Editing a minibinder against shikimate kinase

The target is shikimate kinase from Actinomycetota: MLTKIVLIGPPGAGKSSVGRALSKELSMPFIDSDSEVEKIAGKKISEIFVDDGEQIFRKMEVDVVSKLLTDFSGVIALGGGAPITVETQHKLESCDFPIVFIDVSISQAANRVGFNKDRPLLLINPRQQWLNLMNDRRPIYERLATEIVSSDNKKPAEVAKIISEKLKSKL

The starting binder is an 83-residue miniprotein: DEDEDEDEDEDEEAQRLFREFLRLERELRREGGEDEEVDELVRNMLELLEYSREDPDEFMDYLRFLKRRIREFMEERARRRRR

In silico complex, binder last:
């Protein structure tokens, strides 16, 4: 029986939007790990980076994710870098609940994060940085994932329905 | 003062732009109330910003892009609300 579903994926995949839609589809609670870090810290992640540094943020993130993987029953959207942290990778590899990689193409991701416009306003760097990030992370996302679902050309509710159908077929 | 050399000037400028991004993020959130669209935008941008930190020129260019994109996003939302 499904009690926990973990969503991973790059910037622009729509993990939280899909997670909220999936939460409604399956009547399960939803939580976003980045939001939980901010709640515990009492400030935004950007402020944590400025005030405390990246290492402290990553430690907080690992602790939050570990607690969610152990104690939370529902749909969990992980921050895009959370599954890249070695400690979190090990926890995800040892779990038996579904891990869904929400995949996305560069053109769709660029549109969603606002750096791929018909009238380019800035440098091409954001697209290349996204490609570099995805090249580095895709092997990890694919290794951890029990299911892969594309968000290209789909609304969050459509992606959530596909996930729900895939997971129900494995019961 | 800190133990600094020539690389310190680029680090200081990067930190200043990052703080400016933070200030714009706060402004955007105060105008928006509960706003999933803002959350998704900011977190996607921050993740790419974090990934770009090892190349100072790309980091600075990306920060300038983020400032402009946030301003554009605020203007787009204002237009949608004015109907």
């Amino acid at each position: 029986m499904l009690t926990k579903i973990v969503l991973i994926g790059p910037p622009g995949a729509g993990k939280s939007s899909v997670g909220r839609a999936l939460s409604k589809e399956l009547s399960m609670p939803f939580i976003d790990s980045d939001s939980e870090v901010e709640k515990i810290a009492g400030k935004k992640i950007s402020e944590i980076f400025v005030d405390d540094g990246e290492q402290i943020f990553r430690k907080m993130e690992v602790d939050v994710v570990s607690k969610l993987l152990t104690d939370f029953s529902g749909v969990i959207a992980l921050g895009g870098g959370a599954p890249i942290t070695v400690e979190t990778q090990h926890k995800l590899e040892s779990c038996d609940f579904p891990i869904v990689f929400i995949d996305v193409s560069i053109s769709q991701a660029a549109n969603r994060v606002g750096f791929n416009k018909d009238r380019p306003l800035l440098l091409i760097n954001p697209r290349q940085q996204w490609l570099n990030l995805m090249n580095d992370r895709r092997p990890i996302y694919e290794r951890l994932a029990t299911e892969i679902v594309s968000s290209d050309n789909k609304k969050p509710a459509e992606v959530a329905k596909i996930i729900s159908e895939k997971l129900k077929s494995k019961l | 003062d800190e133990d600094e050399d020539e690389d310190e000037d680029e680090d200081e400028e990067a930190q200043r732009l990052f703080r400016e991004f933070l200030r714009l993020e706060r402004e955007l959130r105060r105008e928006g109330g509960e706003d999933e669209e803002v959350d998704e935008l900011v977190r996607n941008m921050l993740e790419l910003l974090e990934y770009s930190r090892e190349d100072p020129d790309e980091f600075m260019d990306y920060l300038r892009f983020l400032k402009r994109r946030i301003r554009e996003f605020m203007e787009e939302r204002a237009r949608r609300r004015r109907r």

Three binder helices cover a site that includes the target's phosphate-binding loop (Pro11 to Ser17), the stretch from Asp32 to Arg58, and the region from Val113 to Arg137. All structures and outcomes here come from computer prediction, and real binding may differ. Each design is compared with the template, the best design so far, which changes only when a design outranks it.

What happens when binder glutamate 25 goes to threonine and tyrosine 51 to tryptophan? The design ranks lower, with no reliable placement on the target. In the template, Glu25 on the first helix hydrogen-bonds to target Ser46, and Tyr51 on the second bonds to target Asp136 and the Asn132 backbone. Threonine is shorter and tryptophan lacks the hydroxyl, so either could be responsible.

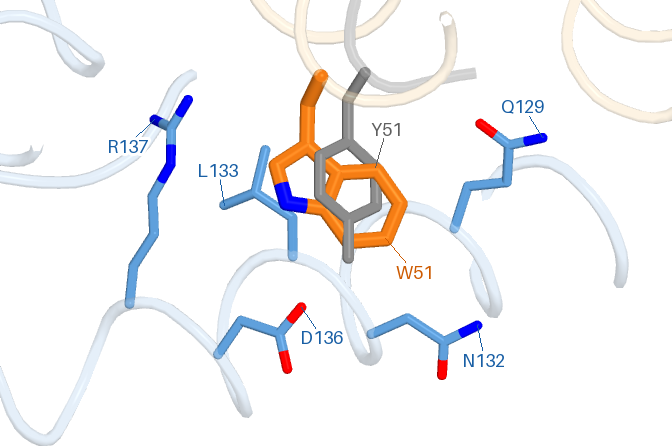
Tyrosine 51 to tryptophan near target Asn132, Leu133 and Asp136, with the old side chain gray, the new one orange and target residues blue. Dashes in these pictures mark polar contacts in a single prediction; the discussion ignores those that don't recur across predictions.

How does binder leucine 48 to tyrosine fare? It is predicted to bind more weakly, and its position becomes uncertain. Leu48, on the second helix, nestles against target Pro11, Phe115 and Trp130. A larger ring with a polar tip probably fits this greasy pocket poorly.

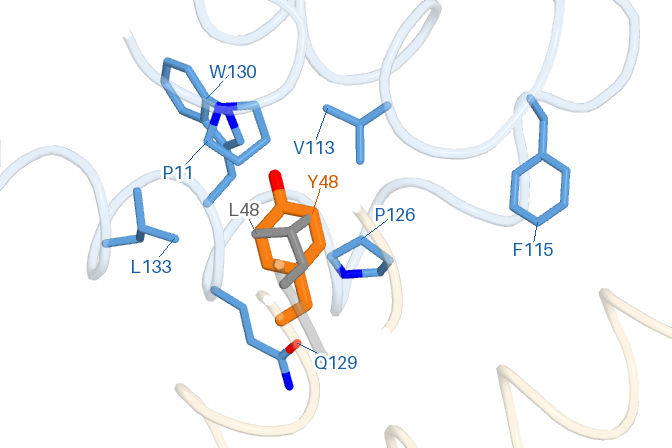
Leucine 48 to tyrosine near target Pro11, Phe115 and Trp130.

What about binder glutamate 36 to lysine? The ranking is essentially unchanged. A salt bridge from the second helix to target Arg20 gives way to neighboring positive charges that still touch, suggesting the bridge contributes little.

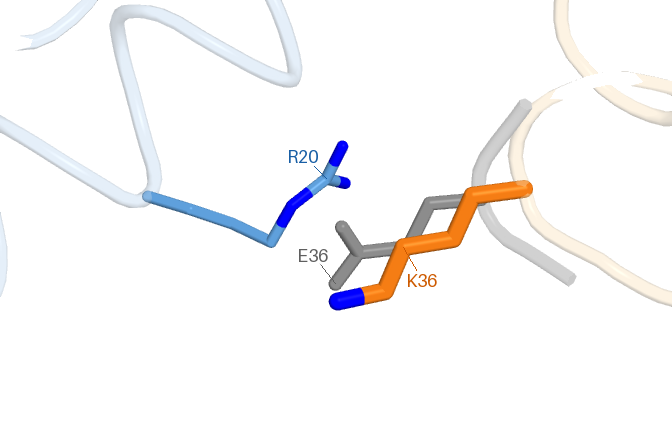
Glutamate 36 to lysine beside target Arg20.

Does binder arginine 69 to lysine matter? No real change in binding is predicted. On the third helix, Arg69 bonds to the target's Gly114 backbone but lies near positive Lys117. Lysine only grazes target Gly114 and Leu122, and binder Asp61 leaves target Leu123, so these contacts seem dispensable.

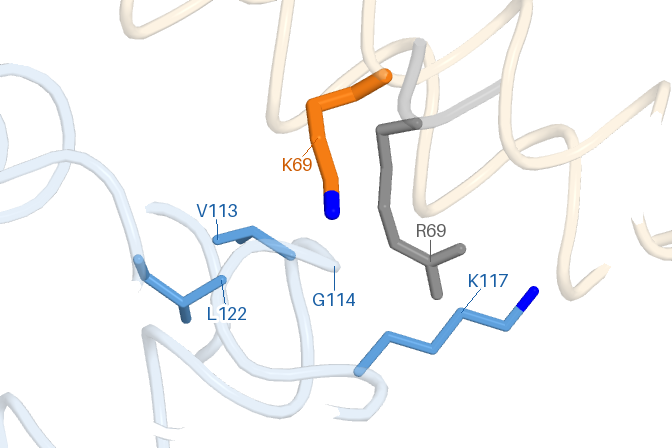
Arginine 69 to lysine near target Gly114, Lys117 and Leu122.

And binder arginine 43 to lysine? This design ranks level with the template. Arg43, on the second helix, forms salt bridges with target Asp32 and Glu38 and bonds to Ser35. Lysine keeps the Asp32 bridge and reaches target Ser16, which may compensate. Binder Asp61 again loses target Leu123.

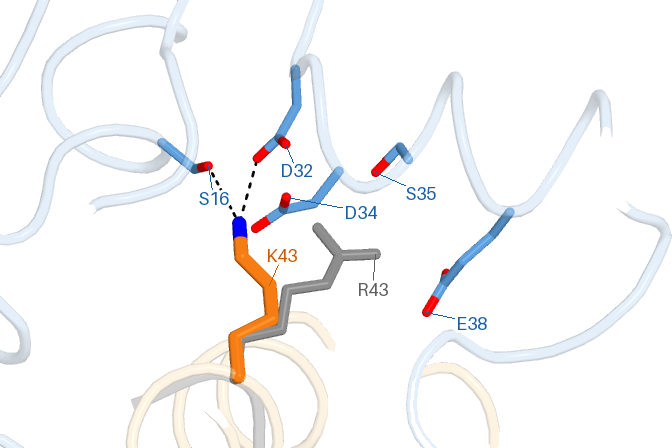
Arginine 43 to lysine near target Ser16, Asp32 and Glu38.

What comes of binder glutamate 40 to histidine? The edit is expected to hurt, and no convincing complex emerges. Glu40 reaches from the second helix to hydrogen-bond with target Ser17. A mostly neutral ring is probably a poor substitute for a carboxylate at a loop that normally holds phosphate.

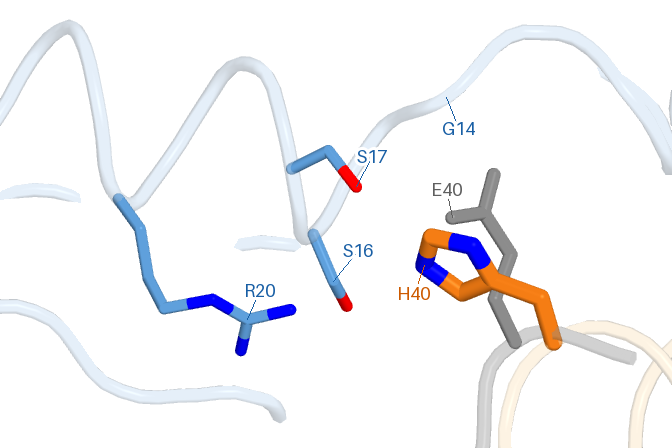
Glutamate 40 to histidine near target Gly14, Ser16 and Ser17.

Where does binder glutamate 47 to leucine rank? Far lower, without a trustworthy binding position. This second-helix glutamate rests against target Pro11 and Gly80, bonds to the Gly81 backbone and forms a salt bridge with Arg137. Leucine can make neither polar interaction, likely leaving those groups without a partner.

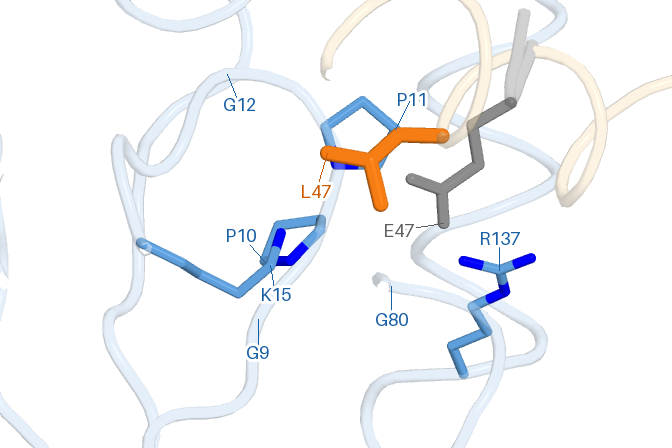
Glutamate 47 to leucine, overlaid on the template's pose, near target Pro11, Gly80 and Arg137.

What if binder arginine 43 goes to tyrosine and glutamate 50 to glutamine? Predicted binding is weaker, and the arrangement is unresolved. These second-helix edits remove the charges that pair Arg43 with target Asp32 and Glu38, and Glu50 with target Arg58. Their separate effects are unknown.

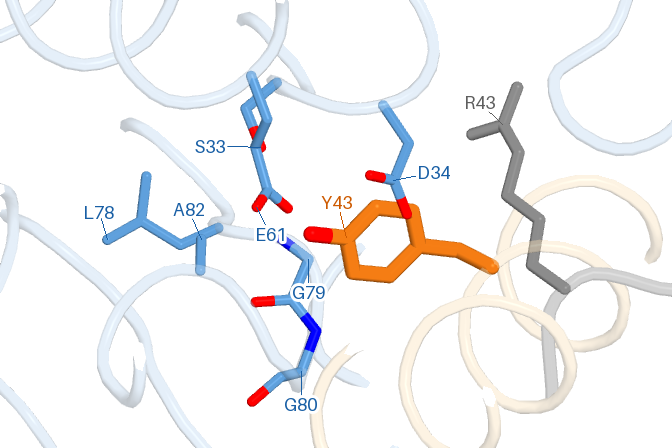
Arginine 43 to tyrosine, overlaid on the template's pose, near target Ser33, Asp34 and Gly80.

How does binder arginine 64 to tyrosine compare? It ranks far higher and becomes the template. Neither side chain at this third-helix position steadily touches the target, and a new contact between binder Leu22 and target Val50 hardly explains so large a gain. Tyrosine may steady the binder's own fold, though that is conjecture.

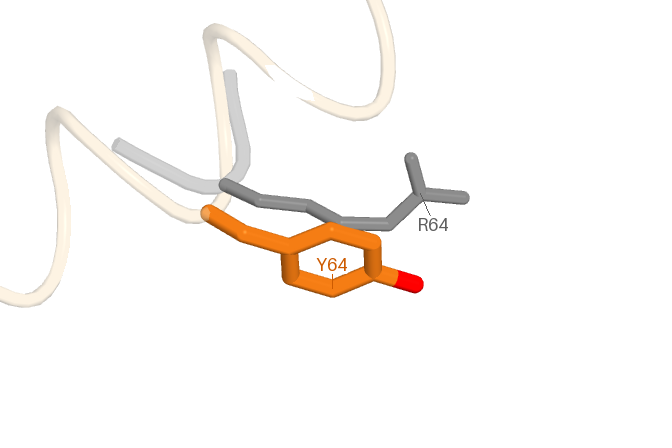
Arginine 64 to tyrosine, with no target residue close enough to draw.

What follows from binder serine 52 to glutamine with tyrosine 62 to asparagine? Much weaker binding is predicted, with no dependable placement. Ser52, on the second helix, bonds to target Gln129, while Tyr62, on the third, lies against target Ile124 and Pro126. Glutamine may crowd the interface, or asparagine may offer too little nonpolar surface.

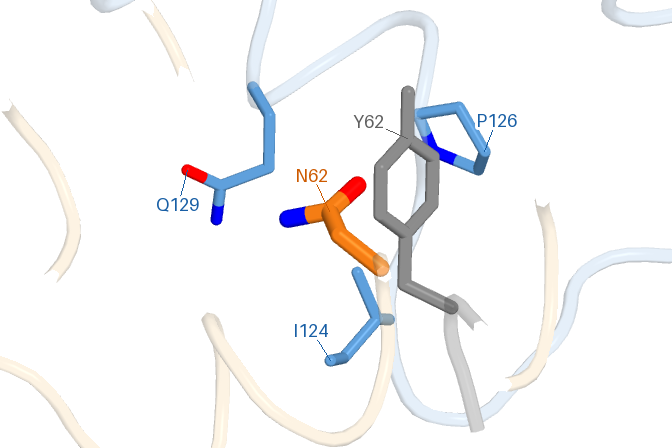
Tyrosine 62 to asparagine, overlaid on the template's pose, near target Ile124, Pro126 and Gln129.

What about binder glutamate 34 to aspartate with tyrosine 51 to arginine? The pair ranks far lower and cannot be positioned with confidence. Shortening Glu34, in a loop, could break its salt bridge with target Lys44. Arginine gives up the ring that rests on target Asn132, Leu133 and Asp136. Both designs replacing Tyr51 lose ground, but each carries another edit.

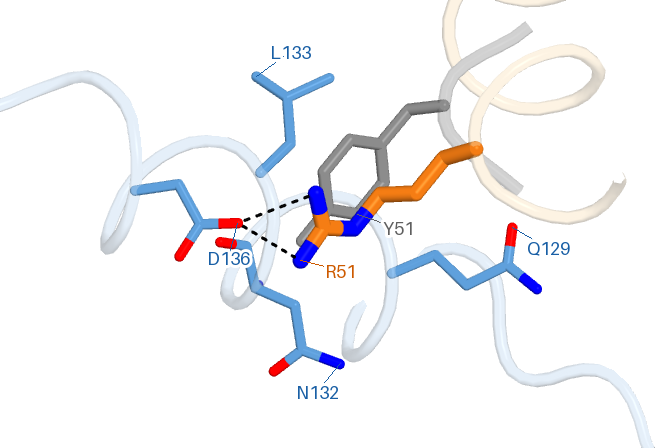
Tyrosine 51 to arginine near target Asn132, Leu133 and Asp136.

How does binder tyrosine 62 to isoleucine do? It is predicted to bind more tightly and is carried forward. The side chain trades contact with target Ile124 and Pro126 for packing against Gln129. The aromatic ring appears unnecessary, and a compact hydrophobic group may let the third helix settle better.

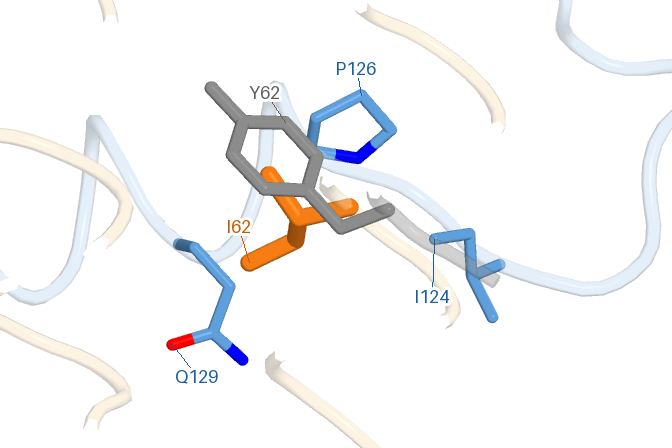
Tyrosine 62 to isoleucine near target Ile124, Pro126 and Gln129.

What happens with binder arginine 43 to tyrosine and asparagine 44 to aspartate? The design ranks higher, and both edits enter the template. Tyr43 gives up arginine's salt bridges, lies against target Asp34, Glu38 and Ile45, and hydrogen-bonds to Glu38. Asp44 keeps asparagine's contacts with target Pro11, Val113 and the Gly12 backbone. Binder Glu40 also gains bonds to the backbone of target Lys15 and Ser16, so the two carboxylates may together mimic phosphates. Neither edit can be credited alone, and Tyr43 ranked lower in its earlier pairing with Gln50.

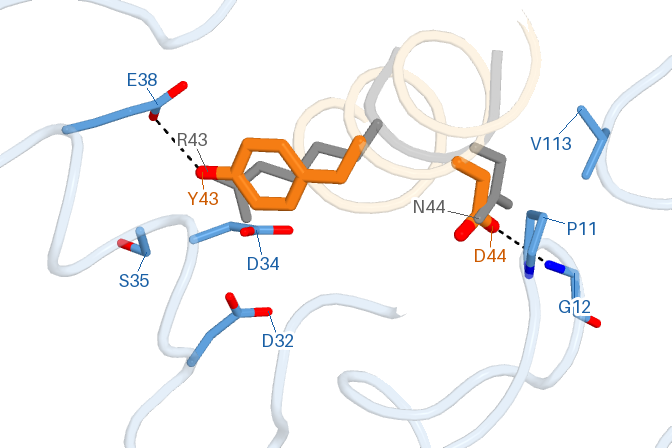
Arginine 43 to tyrosine and asparagine 44 to aspartate near target Pro11, Gly12, Asp34 and Glu38.

What does binder glutamate 40 to leucine do? It is expected to hurt badly, leaving the complex ill-defined. Glu40 now bonds to the backbone of target Lys15, Ser16 and Ser17, which leucine's side chain cannot do. Together with the histidine result, this suggests the loop needs a negatively charged acceptor.

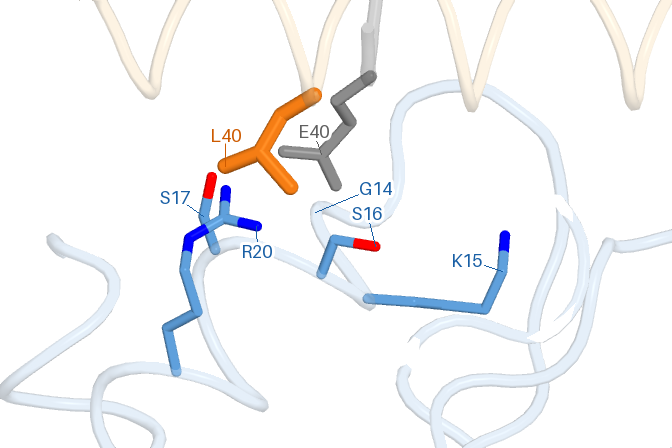
Glutamate 40 to leucine, overlaid on the template's pose, near target Lys15, Ser16 and Ser17.

And binder arginine 29 to tyrosine? The ranking falls sharply, and no credible placement remains. Arg29, on the first helix, touches target Lys44 despite their like charges. Removing that repulsion might seem helpful, so the contacts do not explain the loss.

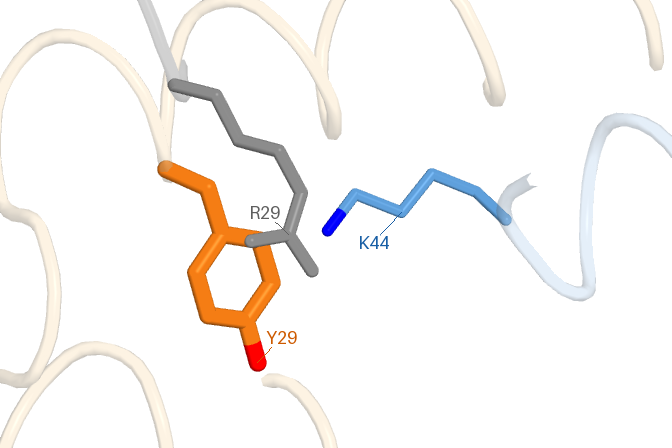
Arginine 29 to tyrosine, overlaid on the template's pose, beside target Lys44.

What is the effect of binder glutamate 50 to arginine? Binding is predicted to weaken. Glu50 pairs with target Arg58 while sitting close to negative Glu54. Arginine pairs with Glu54 instead, keeps touching target Phe49 and adds Phe57. The lost Arg58 bridge is apparently worth more than these gains.

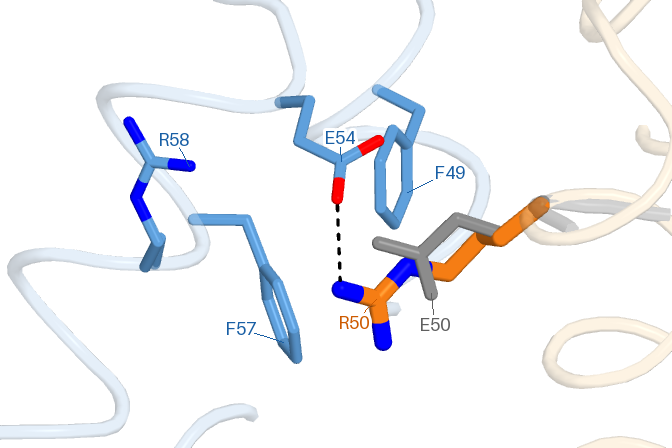
Glutamate 50 to arginine near target Phe49, Glu54, Phe57 and Arg58.

How about binder arginine 53 to aspartate? It ranks far lower, and where it sits is unclear. Arg53, in the loop after the second helix, forms a salt bridge with target Glu54. Aspartate likely turns attraction into repulsion, with binder Glu50 already adding negative charge nearby.

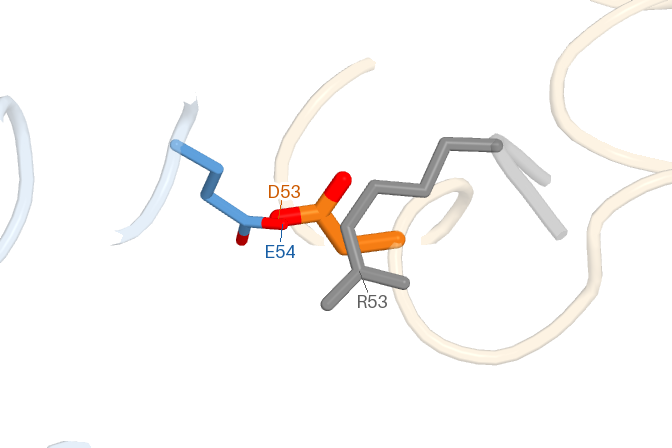
Arginine 53 to aspartate, overlaid on the template's pose, beside target Glu54.

What if binder leucine 22 goes to isoleucine and glutamate 47 to aspartate? The combination is expected to hurt. Ile22, on the first helix, keeps target Glu47 and Val50 and adds Ser46. Binder Asp47 retains the bridge to target Arg137 but loses the Gly81 backbone bond. Elsewhere, binder Gln15 lets go of target Val50, while binder Tyr43 gains target Asp32 and Ser35. The shorter acid is a plausible cause, though it is not tested alone.

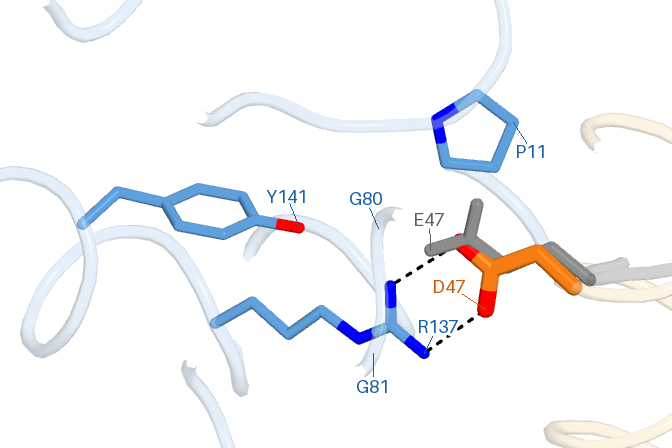
Glutamate 47 to aspartate near target Pro11, Gly80, Gly81 and Arg137.

The best design overall carries Tyr43, Asp44, Ile62 and Tyr64, ranks far above the start and has a confidently predicted interface: DEDEDEDEDEDEEAQRLFREFLRLERELRREGGEDEEVDELVYDMLELLEYSREDPDEFMDILYFLKRRIREFMEERARRRRR

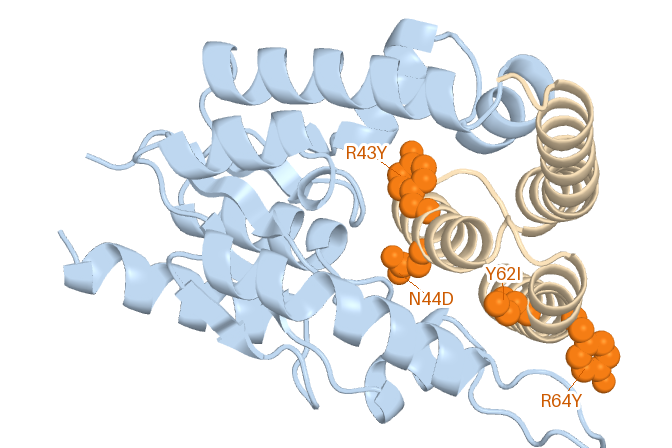
The final complex, with the target pale blue, the binder pale orange and side chains that differ from the start as orange spheres.

What does this target want from a binder? The predictions favor a second helix that presents acids: Glu40 to the backbone of the phosphate-binding loop, Glu47 to target Gly81 and Arg137, and Glu50 to target Arg58. Binder Arg53 supplies the positive charge for target Glu54, and Tyr43 with Asp44 is favored as a pair. Packing appears best with leucine at binder position 48 and isoleucine at 62, and Tyr51 seems worth keeping on less direct evidence. Binder Tyr64 and Arg29 are also favored, for reasons the contacts leave open.

The predictions argue against hydrophobic replacements for binder Glu40 or Glu47, charge reversals at 50 or 53, and a bulky ring at 48. Binder positions 36 and 69 look more forgiving, since each accepts lysine with little predicted change.